User: Which surface does this minibinder cover on its target, a putative secreted protein from the tick Ixodes ricinus?

Target: MARFIRVVLVILLAYQYADVVNGAADENSLPEFVKNKRDLFGKLKEICYKEYNTRVVASPDLRNCRVTCATGLFHGLFGSGSTVSLKSHEPCDNDAYCDKGQCVYFA

Starting binder: NILKELLKNPEFRKELREQIKILKIERSIVDKEIEELESQEEDSEEKKMAIDQLDKQQAVYTNVITFAEKLLN

Structure prediction before any mutation:
């Protein structure tokens, strides 16, 4: 019984690896108004790690002060239901940052 | 349906919980490898690629663990 369960889980791990590779965003997905894409993307990975224990970002959505973390199984589950609000002054537009999950413009 | 009947079996559920524990240990090992690489001052393309691969492996464990835990609920 335990060996059967282990074999199934190992097969699922292998299948899921391809799924994660195909669904992962990288720093180049960030818009041009972001000055240091590497630093911001690293912050997004840490947010996903803290909230959902995944270091893979599926989709940044800076304009709405949200990030979707790569969670869930099978092709149809990328990015679904694992969204985190950005609250720590992340850039969301030219001359704008995220405050309490909303994009706030400054003069 | 066969899965639903297995999930009612206490022995099957116990073994699935044990395998989830093993997966969590394996994920923690990947997390430690990431931490070790990140603690190095080197900033090479090889390091970035290694961390990227490990990030994906870590996420795979999380996805499978989460799925398996949902089966038990």
């Amino acid at each position: 019984m335990a060996r059967f369960i282990r074999v199934v889980l190992v097969i699922l791990l292998a299948y899921q690896y391809a799924d994660v590779v195909n669904g992962a965003a990288d720093e180049n997905s960030l818009p041009e108004f972001v000055k240091n894409k590497r630093d911001l993307f690293g912050k997004l990975k840490e947010i996903c790690y803290k909230e959902y224990n995944t270091r893979v970002v599926a989709s940044p959505d800076l304009r709405n002060c949200r990030v979707t973390c790569a969670t869930g199984l099978f092709h149809g589950l990328f990015g679904s239901g694992s969204t985190v609000s950005l609250k720590s002054h992340e850039p969301c537009d030219n001359d704008a940052y995220c405050d309490k999950g909303q994009c706030v413009y400054f003069a | 349906n066969i899965l639903k009947e297995l999930l009612k079996n206490p022995e099957f559920r116990k073994e699935l919980r044990e395998q989830i524990k093993i997966l969590k240990i394996e994920r923690s090992i990947v997390d430690k490898e990431i931490e070790e690489l990140e603690s190095q001052e080197e900033d090479s393309e090889e390091k970035k690629m290694a961390i990227d691969q490990l990030d994906k492996q870590q996420a795979v464990y999380t996805n499978v663990i989460t799925f398996a835990e949902k089966l038990l609920n």

Model: The binder's second and third helices cover a largely hydrophobic helical stretch of the target, from Met1 to Val21. They also reach a polar patch around target Lys45, Tyr49, Asn53 and Arg55, and a loop from Thr71 to Leu73. All structures and binding outcomes here are computational estimates, and none has been measured.

User: What does E15D/K56H do to the starting binder?

Model: It is predicted to bind more tightly and becomes the best design so far. Binder His56 keeps the lysine's contacts with target Val20 and Val21 and adds Tyr17 and Val56, so a ring may suit this hydrophobic patch. The shorter binder Asp15 still touches target Ala2 but gives up Met1 and a backbone hydrogen bond. Neither substitution can be credited alone.

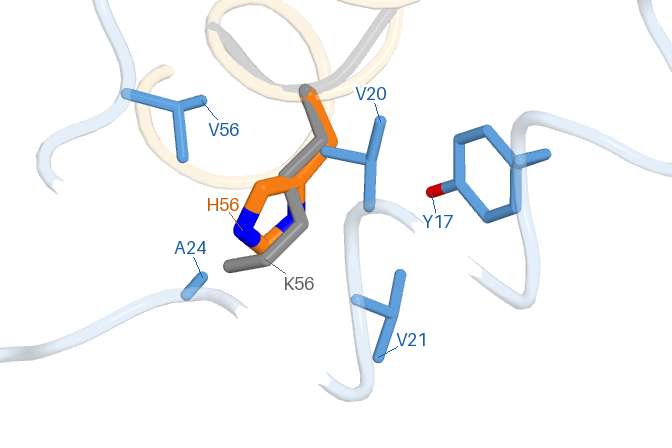
K56H beside target Tyr17, Val20, Val21 and Val56, with the old side chain gray, the new one orange and target residues blue. These views use one predicted model apiece and draw its polar contacts as dashes; the text follows the consensus of the predictions, so the two can differ.

User: Building on that, what about F12E/E38R/F67I?

Model: A large loss is predicted. Binder Phe12 lies against target Met1 and Ile5, whereas glutamate only hydrogen-bonds to the Ile5 backbone. Binder Ile67 retains target Leu12 but loses Leu73 and Phe78. Binder Arg38 pairs with target Glu46, yet sits near the positive Arg55. Removing two aromatic rings from hydrophobic surfaces is a plausible cause.

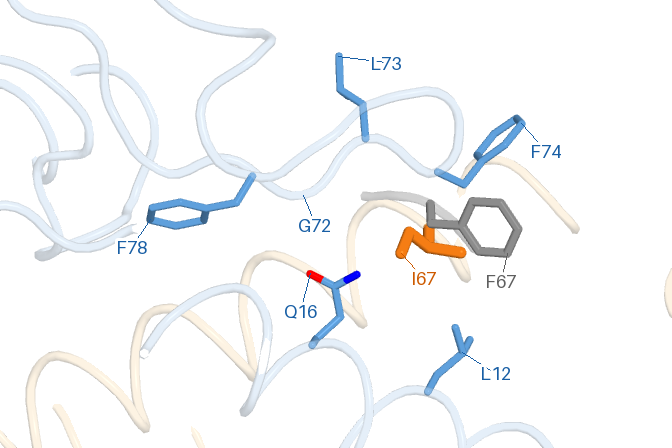
F67I with target Leu12, Leu73 and Phe78.

User: How does T62F/N63T fare?

Model: The modelled interaction gets much weaker. Binder Phe62 reaches target Tyr52 but cannot make the threonine's hydrogen bond to the Asn53 backbone. Binder Thr63 hydrogen-bonds to target Gln16 while losing Gly72. Hydrogen bonds from binder Asp31 to target Tyr49 and binder Gln58 to target Asn53 also disappear, suggesting that the bulky ring disturbs a polar network.

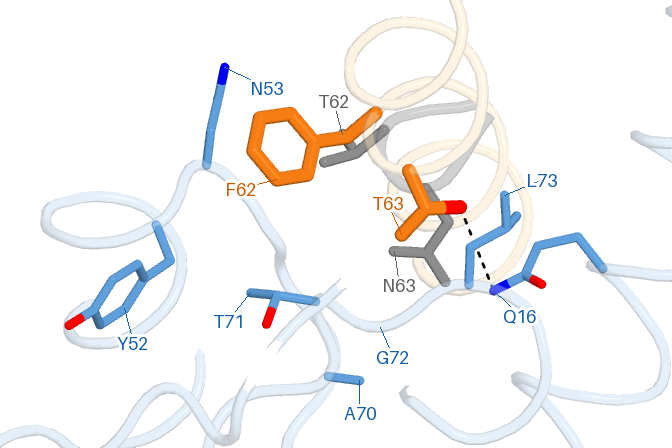
N63T and T62F near target Gln16, Tyr52, Asn53 and Gly72.

User: And Q19T/E26K?

Model: This pair is expected to hurt, and both substitutions give up target Arg6. Binder Thr19 touches only target Ile5 and Leu9, where the longer glutamine reaches all three. Binder Lys26 has the wrong charge for the glutamate's salt bridge with that arginine and finds no lasting partner.

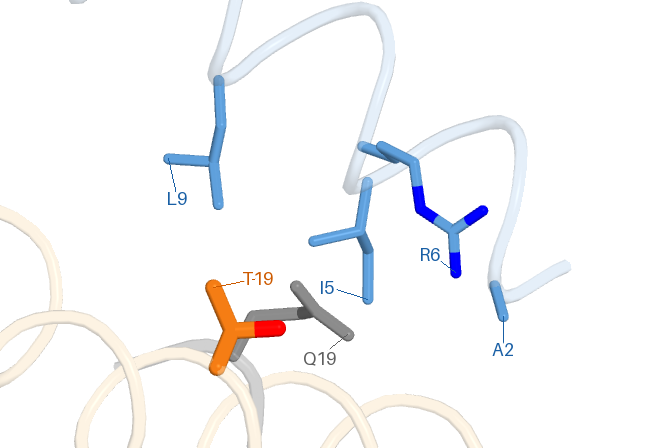
Q19T among target Ile5, Arg6 and Leu9.

User: What happens with E26N/V60A/V64M?

Model: Binding is predicted to weaken. Neutral binder Asn26 loses the salt bridge to target Arg6. Binder Ala60 keeps target Gln16 and Tyr17 but lets go of Leu13 and Val20, while binder Met64 adds target Leu9 and Gln16. The missing charge pair may matter, although the repacking could also contribute.

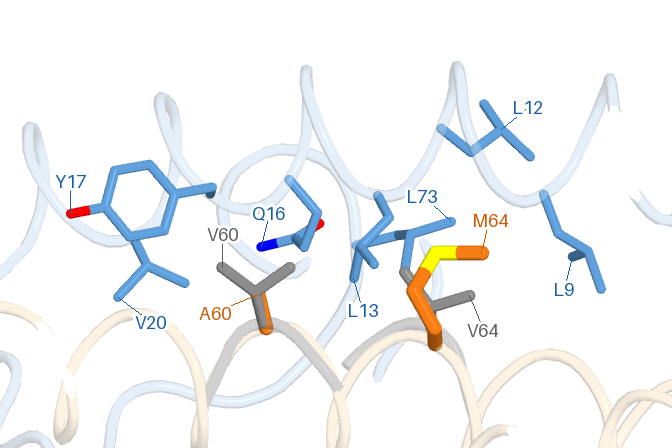
V64M and V60A along target Leu9, Leu13, Gln16 and Tyr17.

User: What is predicted for Q58R/V64I?

Model: A large loss, with no reliable binding arrangement from which to read new contacts. In the best design so far, binder Gln58 hydrogen-bonds to target Asn53 and the Arg55 backbone, and binder Val64 rests on target Leu12 and Leu13. Arginine might be repelled by Arg55, or isoleucine might crowd the leucines, but both ideas are speculative.

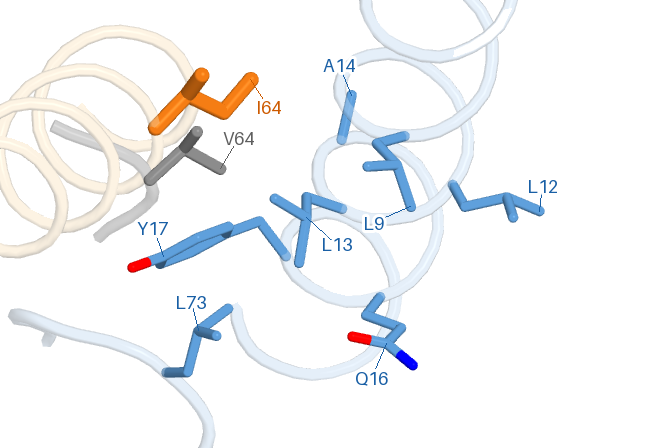
V64I beside target Leu12 and Leu13.

User: How about D31N/Q57M?

Model: This is a predicted gain, and both substitutions are carried forward. Binder Met57 settles against target Tyr17, which the glutamine only grazes, and binder Val64 picks up target Gln16. Binder Asn31 loses the aspartate's hydrogen bond to target Tyr49. Methionine's flexible, nonpolar chain suits an aromatic neighbor and may explain the gain, though its effect is not isolated.

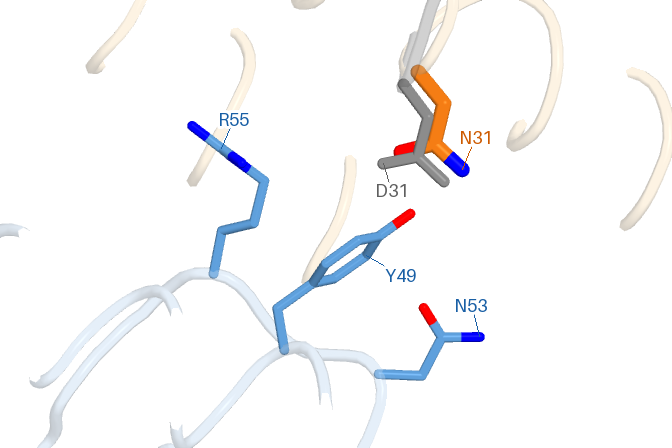
D31N near target Tyr49, Asn53 and Arg55.

User: What does E38D/N63Y do on that background?

Model: It is predicted to be severely damaging, and the binder's placement becomes too uncertain to describe. Binder Glu38 only brushes target Arg55 beforehand, whereas binder Asn63 fits against target Gln16, Thr71 and Gly72. A tyrosine too large for that space is the likelier explanation.

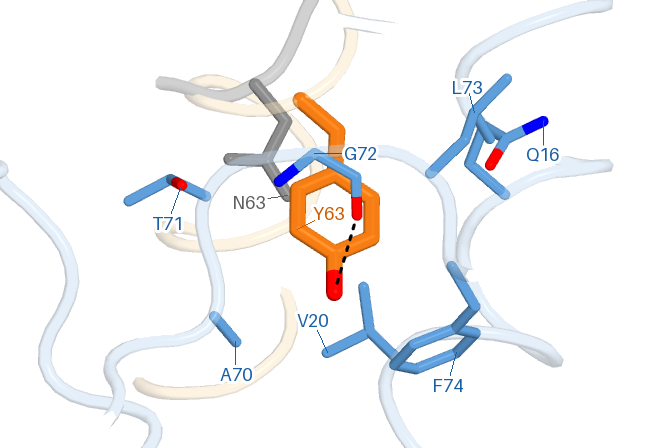
N63Y by target Gln16, Thr71 and Gly72.

User: And K48R/Q53E?

Model: The pair is predicted to be tolerated, without improving on the best design so far. Binder Arg48 adds contact with target Arg38 but, like the lysine, puts two positive charges close together. Binder residue 53 hardly reaches target Tyr17 in either form.

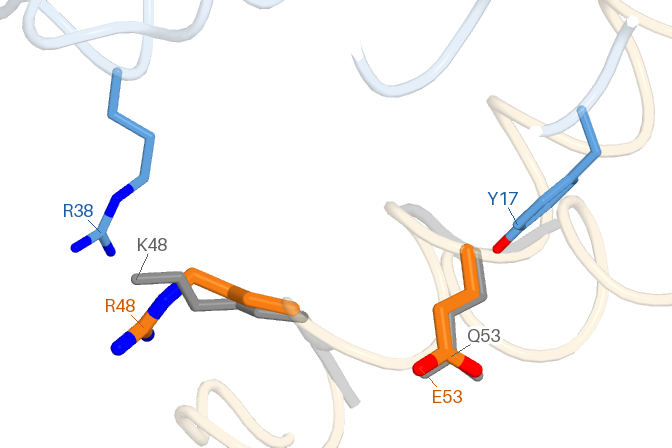
K48R and Q53E with target Arg38 and Tyr17.

User: Where does Q19R/E26M/Q53I land?

Model: It is predicted to bind far more weakly. Binder Arg19 loses target Ile5 and brings a positive charge near target Arg6, just as binder Met26 removes the salt bridge there. Binder Ile53 makes no lasting contact, and binder Met57 loses target Tyr17. Replacing attraction with repulsion at the arginine probably contributes.

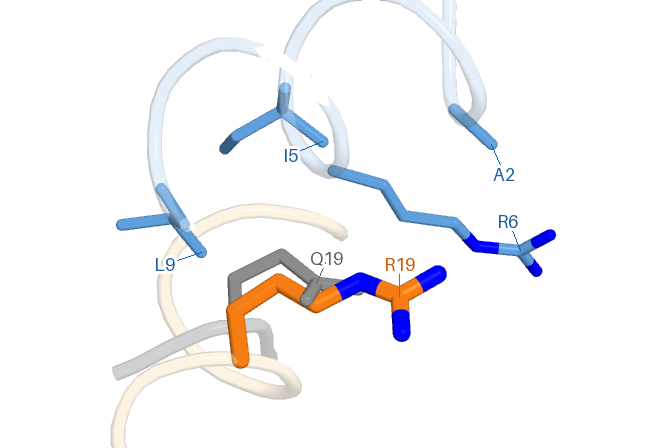
Q19R facing target Ile5, Arg6 and Leu9.

User: What about Q19E/Q53E?

Model: The modelled interaction gets weaker. Binder Glu19 touches the same target Ile5, Arg6 and Leu9 as glutamine, and binder Glu53 remains marginal, so the contacts don't explain the loss. Since Q53E is tolerated alongside K48R, one possibility is that a charge at binder position 19 is costly between two hydrophobic side chains.

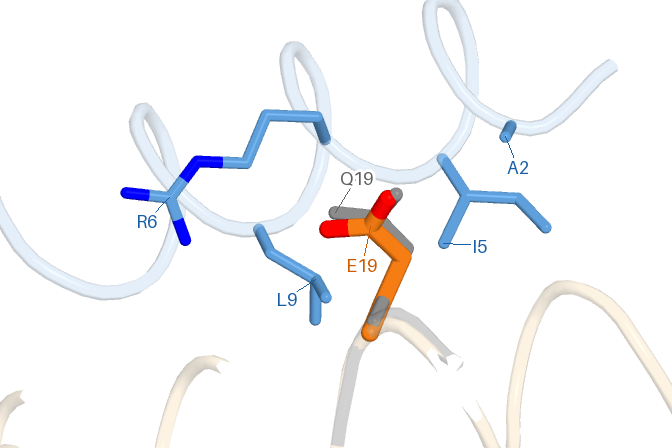
Q19E next to target Ile5, Arg6 and Leu9.

User: How does R27L/Q58F compare?

Model: It is expected to hurt. Binder Phe58 still lies against target Tyr49 and Arg55, but lacks the glutamine's hydrogen bonds to Asn53 and the Arg55 backbone. Binder Thr62 loses its bond to target Asn53 too, and binder Leu27 drops the arginine's faint contact there. Packing seems a poor replacement for these polar links.

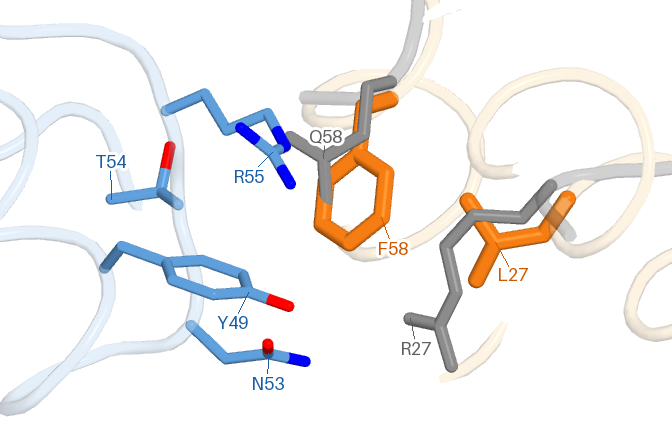
Q58F and R27L around target Tyr49, Asn53 and Arg55.

User: And A59T/T62Q?

Model: Predicted binding is essentially unchanged, so neither substitution is kept. Binder Thr59 hydrogen-bonds to target Thr54 and adds Val20 and Ala70, while binder Gln62 bonds to the side chain of target Asn53 instead of its backbone. Losses elsewhere, including the salt bridge from binder Asp43 to target Arg38, may offset the additions.

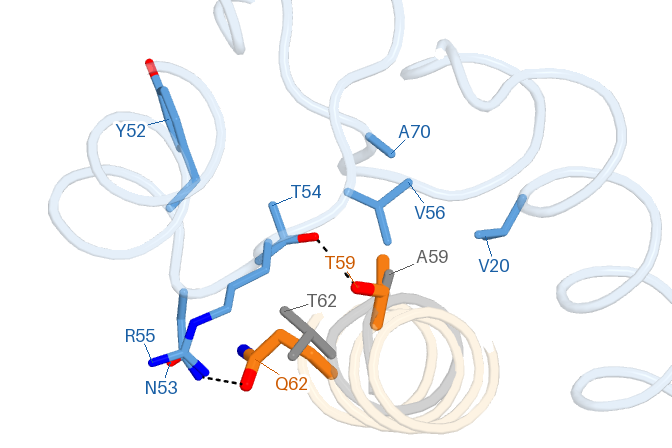
A59T and T62Q near target Val20, Asn53, Thr54 and Ala70.

User: What comes of E35D/Q40S/D52Q?

Model: The predicted effect is neutral, and the best design so far stands. Binder positions 35 and 40 have no persistent target contact before or after, and binder Gln52 gives up only a fleeting approach to target Lys45. Little at the interface changes.

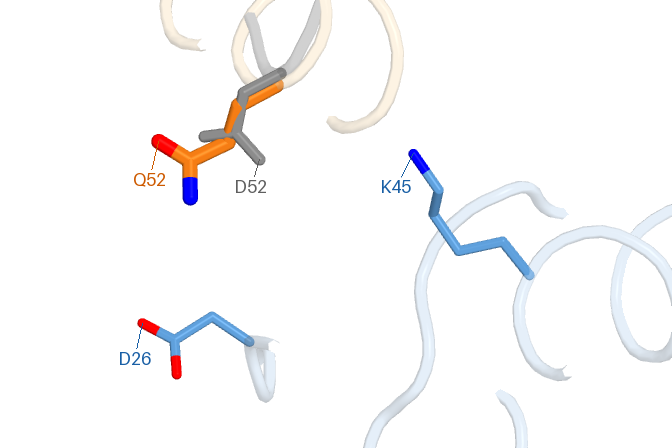
D52Q with target Asp26 and Lys45.

User: What about K48V/Q58W?

Model: This variant is a predicted loss. Binder Val48 removes a positive charge near target Arg38, but binder Asp43 loses its salt bridge to that residue. Binder Trp58 touches target Tyr49 and Asn53 without any of the glutamine's hydrogen bonds. As with phenylalanine, an aromatic ring appears ill suited here.

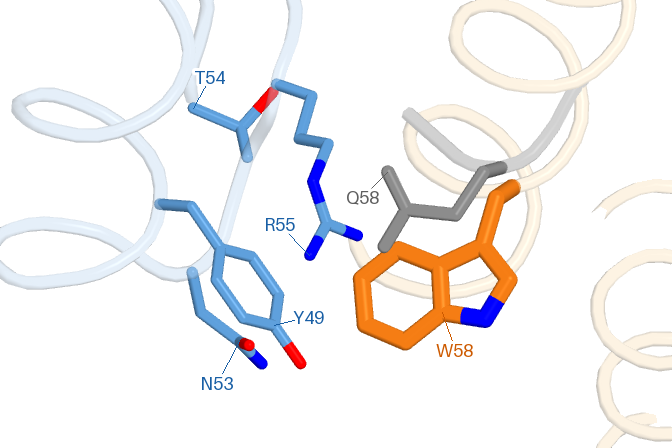
Q58W against target Tyr49, Asn53 and Arg55.

User: How does L16E/I34R turn out?

Model: It is expected to hurt badly, and the binder shifts on the target. Binder Glu16 replaces leucine's nonpolar contact on target Ile5 with packing and backbone hydrogen bonds at Phe4 and Ile5, while binder Phe12 slips off Ile5. Binder Arg34 still touches target Arg55, as isoleucine does, but now places positive charge near it and Lys45. Either new charge could drive the loss.

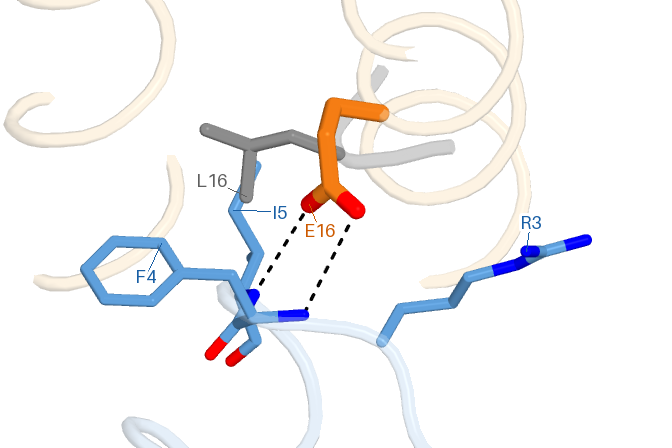
L16E beside target Arg3, Phe4 and Ile5.

User: And E35D/Q53E/V60A?

Model: The combination is predicted to be advantageous and becomes the best design so far. Binder Asp35 forms a salt bridge with target Arg55 that the glutamate lacks, while binder Glu53 stays peripheral. Binder Ala60 gives up target Leu13 and Val20, but its neighbor Ala59 picks up Val20, perhaps because the helix can settle closer. Each substitution also appears in a variant with no predicted gain, so the benefit seems to depend on context.

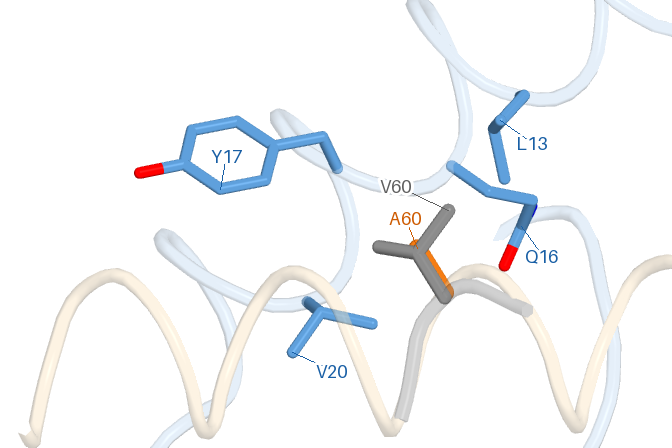
V60A among target Leu13, Gln16, Tyr17 and Val20.

User: What does F12H/D15N do from there?

Model: Weaker binding is predicted, so the pair is not kept. Binder His12 holds target Met1 but loses Ile5, as does binder Leu16. Binder Asn15 touches target Ala2 just as the aspartate does. This suggests that the smaller, more polar ring covers the hydrophobic patch less well.

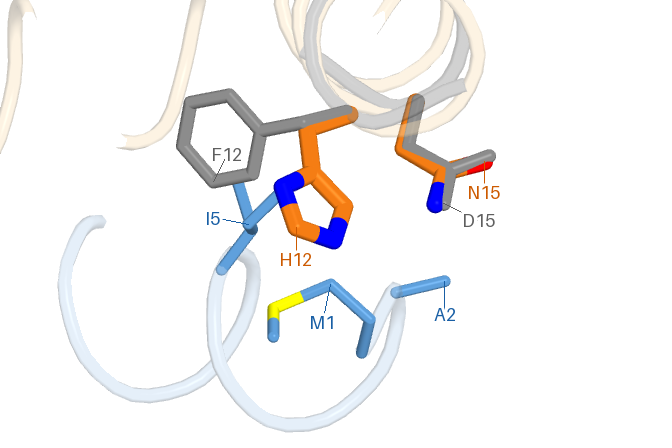
F12H and D15N by target Met1, Ala2 and Ile5.

User: Which design is best overall?

Model: The one carrying E15D/D31N/E35D/Q53E/K56H/Q57M/V60A. It is predicted to bind far more tightly than the starting binder, with a confidently modelled interface. In it, binder Asn31 hydrogen-bonds to target Tyr49 and Arg55, and binder Lys48 pairs with target Glu27.

Final binder: NILKELLKNPEFRKDLREQIKILKIERSIVNKEIDELESQEEDSEEKKMAIDELDHMQAAYTNVITFAEKLLN

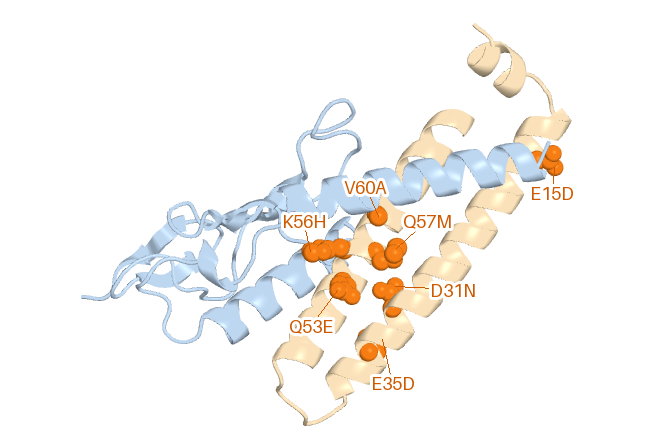
The whole final complex, with the target pale blue, the binder pale orange and side chains that differ from the start as orange spheres.

User: What does this target want from a binder?

Model: The predictions favor nonpolar cover along the target's first helix: binder Phe12 and Leu16 on target Ile5, and binder Val64 and Phe67 around target Leu12. Near target Tyr17, they favor binder His56 and Met57, with room for a small Ala60.

At the polar sites, they favor binder Glu26 opposite target Arg6, with neutral binder Gln19 alongside, and binder Asp35 and Ile34 by target Arg55. Binder Gln58 and a hydrogen-bonding side chain at 62 suit target Asn53, while compact binder Asn63 suits the loop at target Gly72.

They disfavor aromatic rings at binder positions 58, 62 and 63, polar replacements at 12 and 16, and new positive charges facing target Arg6 or Arg55. Because the substitutions come in groups, these preferences for individual positions remain inferences.